# Mutating a minibinder against a DUF7674 domain

The binder covered a mostly helical surface on a DUF7674 domain-containing protein from Hyphomicrobiales. An acidic loop lay at one end, aromatic and aliphatic side chains filled the middle, and a glutamate sat beside a tryptophan at the far end.

Target: MVEPPITREDMFAPLLAADESFRPLWSAFLEEWADEAELPLYIALHALDEHIQEYLEAGRNEKLDAIFSVVERWHLHGDHYVRVAATVGLLEGLQNRLGAKPDKMAALERRLGPDCRRWWKRLNRFWQGDTDALSGLADRPSSP

Starting binder, 68 residues: MFGLNYTEVELAFTSARRGEDFDLSEFTEKELRLLARMMKKAGISPSLIKNPEYAEIIKELIEEVEKL

Predicted structure:
């Protein structure tokens, strides 16, 4: 049976369950952006990129595994928004942060789930000029 | 009334983070203010916007966010 997709409203709940240490950053984001009609979740993903980089530099592989188990679910079971956010909002930001650190790039890639790693590699090709590397990522959702 | 497309602004934010050109002429004033607020929060300099007219518009909007 096909499960209902993960939506922008649902996507951070499993992340907080997987890593309670992110909760202060999430709470600060909610407070700071409460005046917006919709939350700009890419800001929270930007904070998550920094959080992930800190774990990577500290060698906290168990934390990385827990987080990327959630990101794998975002790629496999997310709706259109969540799938694009997981790649363009999160993974691209990580590659931008780690681009000058090849050992860290390789170490992080080893912690990714299989579908996440596929999009990670397609992003690397995109940076190298393969403009079709992200084809299919941003499929349009069904009309209501 | 003026609508705000948060997803389009989020995609523009990632373009700015990458240092890529993007077309701001299709964005409403509310959307540009959101973009500027997001760029300010993430520490993304308006100088990464290659079109100098757009860079100046965003710079002015970031300065307005700082006054709030």
């Amino acid at each position: 049976m096909v499960e209902p997709p993960i939506t922008r409203e649902d996507m951070f709940a499993p992340l907080l369950a997987a890593d309670e240490s992110f909760r202060p950053l999430w709470s600060a984001f909610l407070e700071e952006w409460a005046d917006e009609a919709e939350l700009p979740l890419y800001i929270a993903l930007h904070a998550l990129d920094e959080h992930i980089q800190e774990y990577l530099e500290a060698g906290r592989n168990e934390k990385l595994d827990a987080i990327f188990s959630v990101v794998e679910r975002w790629h496999l079971h997310g709706d259109h928004y969540v799938r694009v956010a997981a790649t363009v909002g999160l993974l691209e930001g990580l590659q931008n942060r780690l681009g000058a650190k090849p050992d860290k790039m390789a170490a992080l890639e080893r912690r990714l789930g299989p579908d996440c790693r596929r999009w990670w590699k397609r992003l690397n090709r995109f940076w190298q000029g393969d403009t079709d590397a992200l084809s299919g990522l941003a499929d349009r959702p069904s009309s209501p | 009334m003026f609508g705000l497309n948060y997803t389009e602004v989020e995609l523009a934010f990632t373009s700015a983070r990458r240092g890529e050109d993007f077309d701001l002429s299709e964005f409403t004033e509310k959307e540009l203010r959101l973009l500027a607020r997001m760029m300010k929060k993430a520490g993304i300099s308006p100088s990464l916007i290659k079109n100098p007219e757009y860079a100046e518009i965003i710079k002015e909007l970031i300065e307005e966010v700082e006054k709030l």

Binder helix 1 ran from the target's E36 loop past Y42 and Y81 to E92 and W127, while helix 2 faced target E32, W33 and I43. All structures and binding outcomes here were computed, not measured. Each variant was made from the running best, and mutations always refer to the binder.

## 1. R17->N/R37->H

Predicted binding with R17->N/R37->H worsened sharply. R17 had hydrogen-bonded to the target's V88 backbone, while R37 had formed salt bridges with target D35 and E36. The shorter, largely uncharged replacements probably could not do the same, though the model found no reliable placement to inspect.

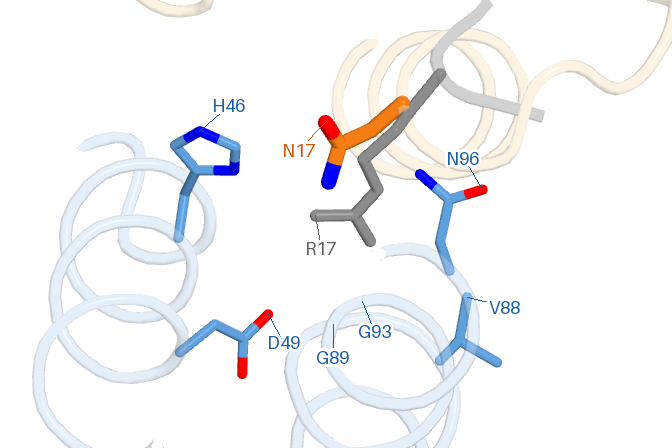
R17->N overlaid on the earlier pose near target H46, D49 and V88, with the old side chain gray, the new one orange and target residues blue. Dashes in these pictures mark polar contacts in a single prediction; the discussion ignores those that don't recur across predictions.

## 2. T7->E/R18->N

Predicted binding after T7->E/R18->N was stronger. T7 had only grazed the target, whereas E7 rested against target Y81. N18 traded arginine's salt bridge with target E92 for hydrogen bonds to E92 and N96, and stayed against W127. Binder R17 also switched from the target's V88 backbone to H46. Either mutation could have supplied the gain, and this became the running best.

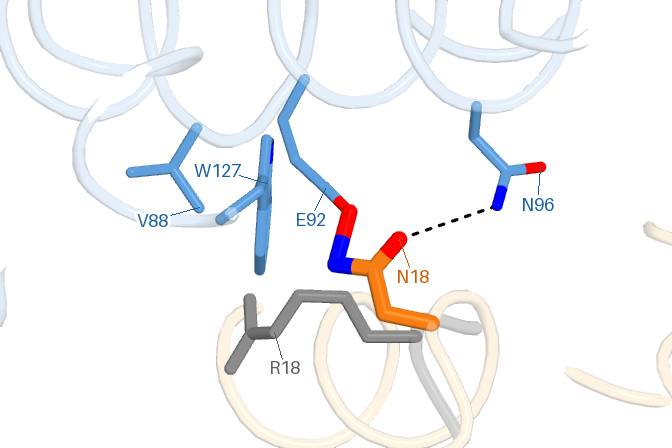
R18->N beside target E92, N96 and W127.

## 3. R17->A/E20->R

Per the model, R17->A/E20->R probably left recognition of the target intact. Alanine gave up R17's polar links to target H46 and D49. In the binder loop, E20 had lain against target W127, and R20 added contact with F126 and a salt bridge to E92. Loss and gain may have cancelled, and the running best stayed.

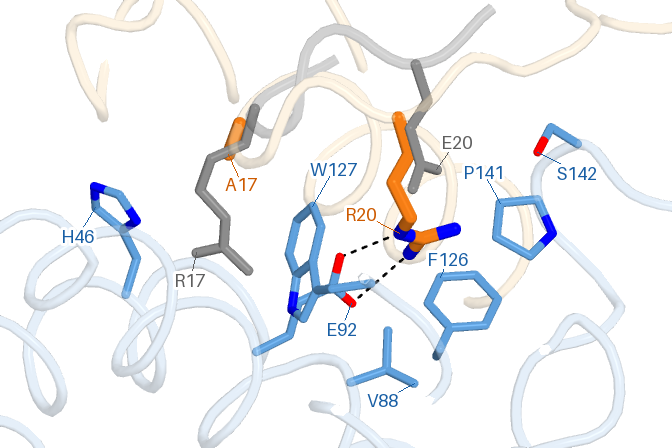
R17->A/E20->R with target H46, E92, F126 and W127.

## 4. Y6->N/E10->M/N18->K/R37->K

Introducing Y6->N/E10->M/N18->K/R37->K greatly lowered the binder's predicted affinity and left no trustworthy pose. Y6 and R37 had held the target's acidic loop, and N18 had bonded to target E92 and N96. E10 had hydrogen-bonded to target Y81 and the L41 and Y42 backbone, a job methionine is poorly equipped for. The blame could not be divided.

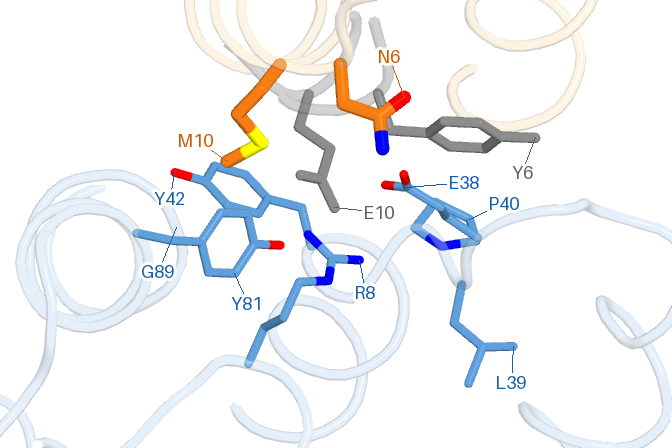
Y6->N/E10->M overlaid on the earlier pose near target E38, P40, Y42 and Y81.

## 5. R17->Y/R37->N

According to the prediction, R17->Y/R37->N made the binder much worse at holding the target, with no dependable pose. R17 could no longer pair with target D49, nor R37 with D35 and E36. Since losing R17 had been tolerated in variant 3, albeit alongside R20, R37 looked the likelier source of trouble.

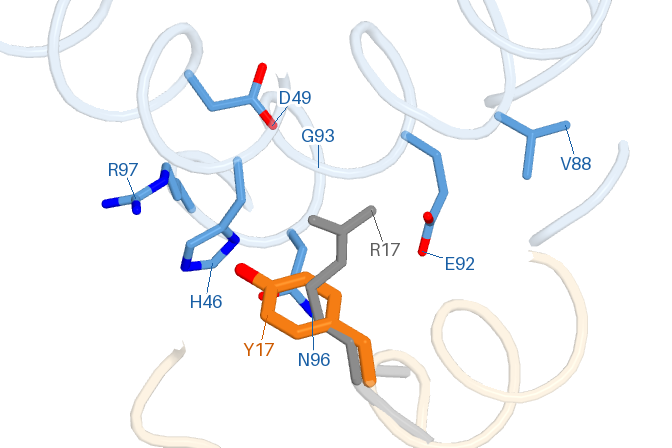
R17->Y overlaid on the earlier pose near target H46, D49 and N96.

## 6. Y6->F/E20->I

The Y6->F/E20->I variant may well bind less tightly than the running best, the model suggested. Without a hydroxyl, F6 lost the hydrogen bonds to target E36 and the A37 backbone and lay against E38, L39 and P40. I20 kept glutamate's contact with target W127, which pointed toward the missing hydroxyl, although binder R17 also lost its bond to target H46.

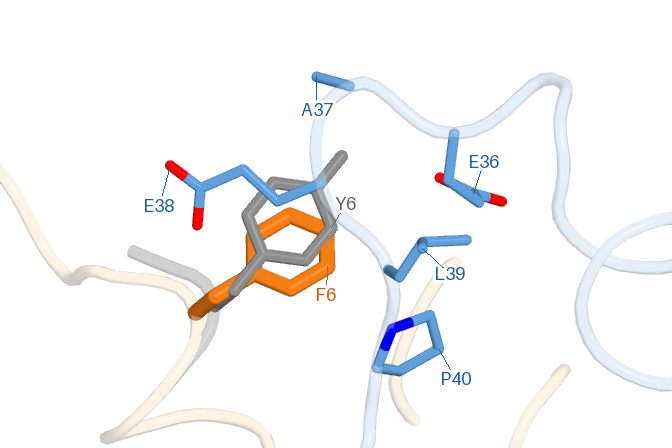
Y6->F beside target residues E36 to P40.

## 7. R17->Y/N18->Q/E20->F/L34->K

Modelled binding with R17->Y/N18->Q/E20->F/L34->K fell steeply. Y17 lost the salt bridge to target D49 but bonded to N96, Q18 kept the bond to E92, and F20 met F126 and W127. In helix 2, L34 had only brushed the target's acidic loop, whereas K34 bonded to its E38 backbone. Binder Y6 meanwhile lost its bonds to that loop, so the lysine may have displaced a more valuable interaction.

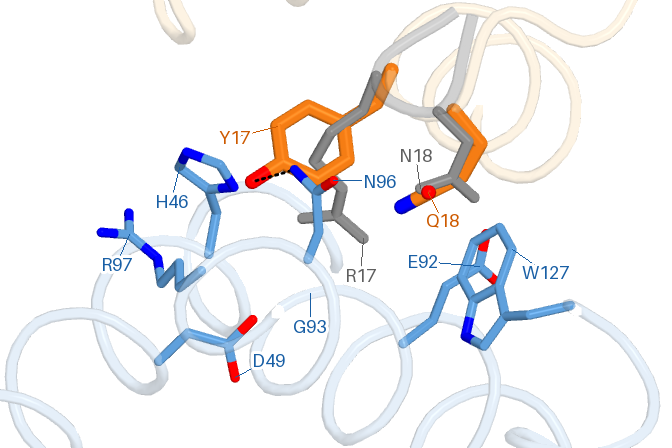
R17->Y/N18->Q with target H46, E92, N96 and W127.

## 8. E10->L/L11->I/R37->Y/K41->H

Computed binding after E10->L/L11->I/R37->Y/K41->H was far weaker, and no convincing complex emerged. L11 had been marginal, but leucine could not reproduce E10's hydrogen bonds. R37 and K41 had also supplied positive charge opposite target E32, D35 and E36. Any of these losses could have mattered.

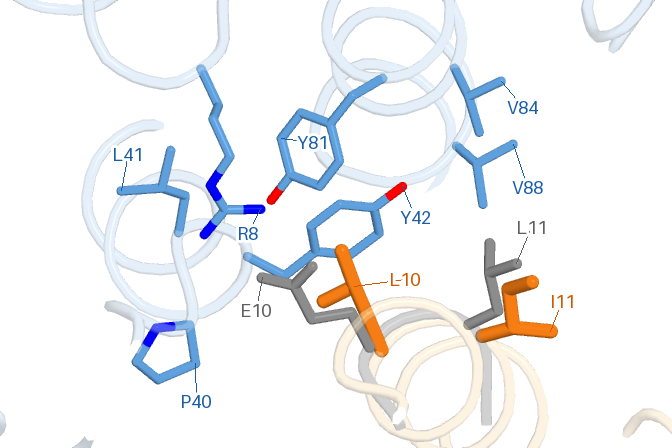
E10->L/L11->I overlaid on the earlier pose near target L41, Y42 and Y81.

## 9. T14->A/E20->R/F22->Y/I58->V

Per the model, T14->A/E20->R/F22->Y/I58->V probably enhanced recognition of the target. The smaller A14 stayed on target Y42 but let go of V88. R20 left target W127 for F126 and a salt bridge with E92. Binder R17 moved from target H46 to the V88 and G89 backbone and also paired with E92. Positions 22 and 58 made no lasting contact. Better charge matching around E92 was a plausible explanation, and all four mutations were carried forward.

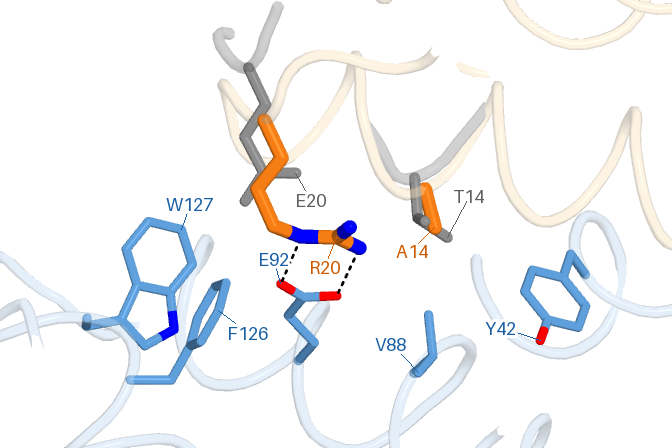
T14->A/E20->R with target Y42, V88, E92 and F126.

## 10. E10->K/F13->L/R17->L/L34->R

Introducing E10->K/F13->L/R17->L/L34->R drastically lowered the expected affinity, leaving no credible pose. Lysine reversed the charge where E10 had accepted hydrogen bonds from the target backbone, a likely mismatch. The leucines removed F13's ring from target Y42 and I43 and R17's charge from E92, while R34 put a long side chain at the interface rim.

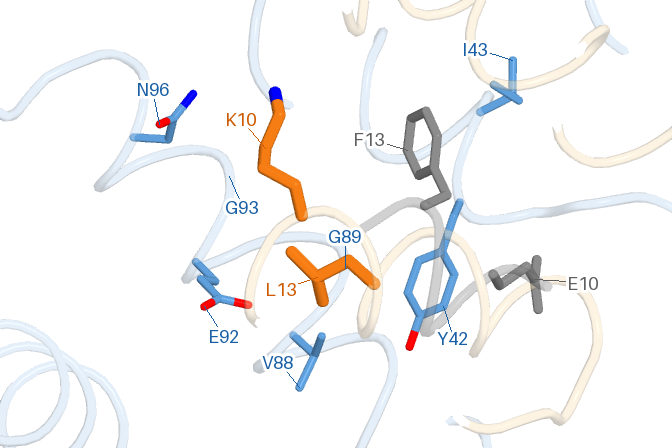
E10->K/F13->L overlaid on the earlier pose near target Y42 and I43.

## 11. Y6->F/E10->H

According to the prediction, Y6->F/E10->H made the binder far worse at holding the target. F6 again lost tyrosine's hydrogen bonds. H10 still fitted against target P40, Y42 and Y81 and bonded to Y81, but lost the L41 and Y42 backbone. The drop exceeded that in variant 6, suggesting that filling this site was no substitute for bonding to the backbone.

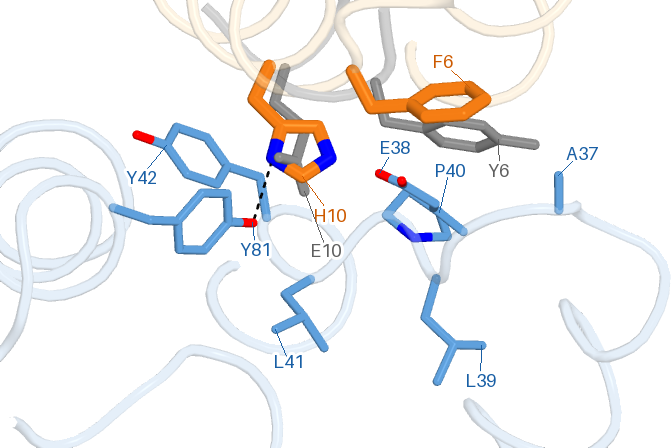
Y6->F/E10->H with target E38, L41, Y42 and Y81.

## 12. E7->S/R20->K/L34->A/A42->S

Going by the model, E7->S/R20->K/L34->A/A42->S may well bind far less tightly than the running best. S7, K20 and S42 kept their predecessors' contacts, while A34 lost an already faint one. However, binder Y6 lost its bond to the target's A37 backbone, and binder K41 came away from target W33 and I43. L34 may have supported those residues, but the contacts did not fully explain so large a drop.

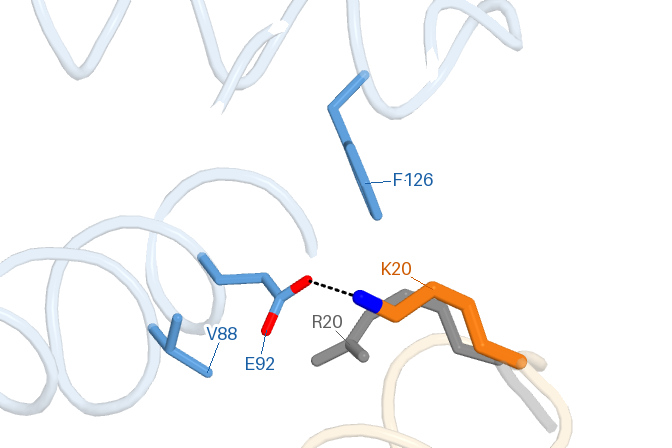
R20->K beside target V88, E92 and F126.

## 13. E10->L/K41->H

Predicted binding with E10->L/K41->H worsened severely, with no reliable placement. These mutations from variant 8 were thus damaging even with R37 present. Leucine offered the target's L41 and Y42 backbone no hydrogen-bond partner, and histidine probably could not keep K41's salt bridge to target E32. Their separate costs remained unknown.

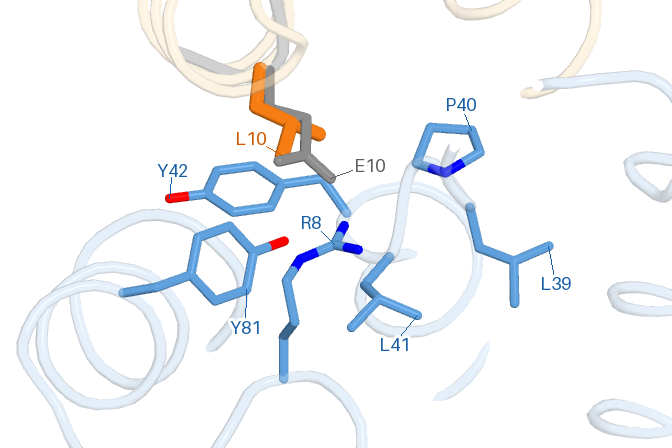
E10->L overlaid on the earlier pose near target L41, Y42 and Y81.

## 14. N18->R/R20->K/D21->S/S47->D

Modelled binding after N18->R/R20->K/D21->S/S47->D was weaker. R18 swapped a bond to the target's E92 backbone for a salt bridge with its side chain. However, K20 lost E92 and F126, and binder R17 lost its own salt bridge to E92. The basic residues may have competed for one carboxylate. Positions 21 and 47 stayed off the interface.

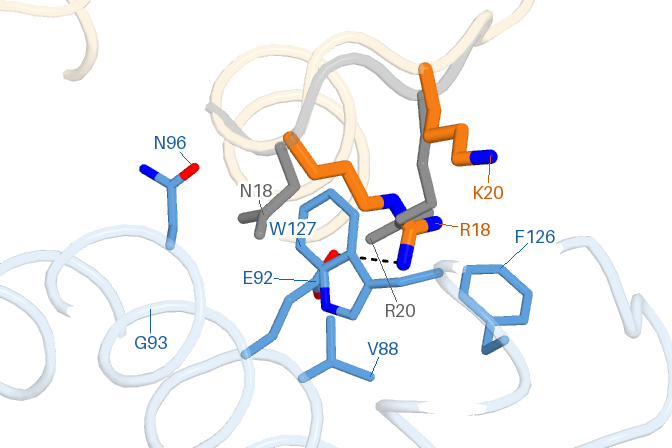
N18->R/R20->K with target E92, F126 and W127.

## 15. R17->Y/K41->Y

Per the model, R17->Y/K41->Y probably left recognition of the target unchanged. Y17 left target V88, G89 and E92 to lie on H46 and bond to R97. Y41 kept lysine's packing on target E32, W33 and I43, and binder R37 took over the E32 salt bridge. Neither charge appeared essential here, which cast more suspicion on the partner mutations in variants 5 and 7. The running best stayed.

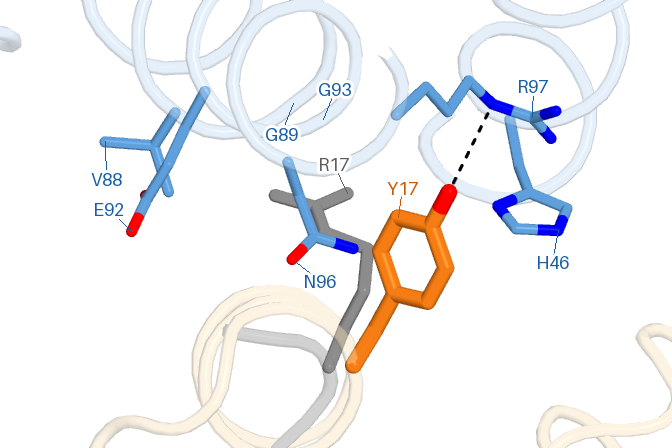
R17->Y with target H46, E92 and R97.

## 16. E8->A/S45->D/L61->Y/V65->L

Introducing E8->A/S45->D/L61->Y/V65->L raised the binder's predicted affinity. None of these positions touched the target consistently, before or after, so contacts did not explain the gain. Alanine favors helices, and the larger residues in helix 3 might have steadied the fold, but that was conjecture. The set became the running best.

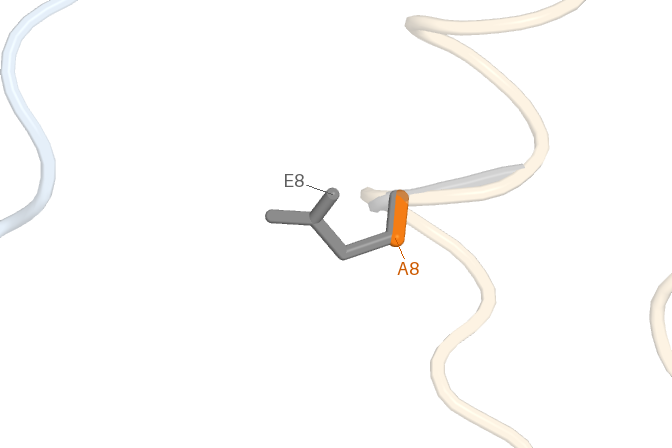
E8->A, with no target residue close enough to be drawn.

## 17. F2->Y/N18->Q/E26->K/A55->S

According to the prediction, F2->Y/N18->Q/E26->K/A55->S made the binder no better or worse at holding the target. Q18 lost the bond to the target's E92 backbone but lay against E92, N96 and W127, while binder R17 picked up target H46 and D49. The other positions stayed off the interface. Either amide seemed acceptable at position 18, and the running best was kept.

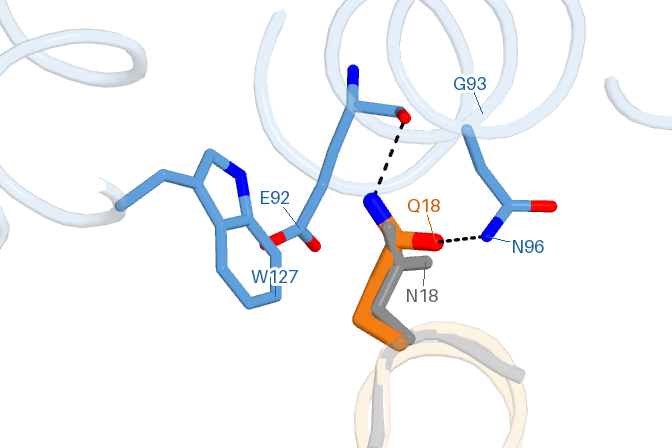
N18->Q beside target E92, N96 and W127.

## What this target wants from a binder

The best design overall was variant 16, which included the mutations from variants 2 and 9. It was predicted to bind far better than the start, with a confidently modelled interface.

Final binder: MFGLNYEAVELAFASARNGRDYDLSEFTEKELRLLARMMKKAGIDPSLIKNPEYAEIVKEYIEELEKL

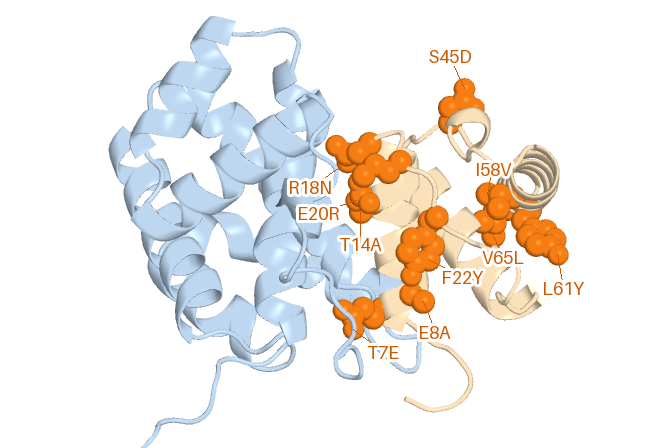
The final complex, with the target pale blue, the binder pale orange and side chains that differ from the start as orange spheres.

Because mutations always came in groups, these preferences are inferences. The predictions favored keeping binder E10, whose carboxylate bonded to target Y81 and the L41 and Y42 backbone, and binder Y6 and R37, which offered a hydroxyl and a positive charge to the acidic loop. Every variant that replaced one of these fared worse.

In the middle, binder F13 and M38 supplied hydrophobic bulk against target W33, P40, Y42 and I43, with small alanines at binder positions 14 and 42. Position 41 accepted lysine or, alongside Y17, tyrosine. Near target E92, the predictions favored an amide at binder position 18 and arginine at 20, while position 17 was more forgiving.

They argued against hydrophobic or basic residues at binder position 10, phenylalanine at 6 and lysine at 20. They also favored leaving binder L34 alone, since every variant that changed it fared much worse despite its light contact with the target.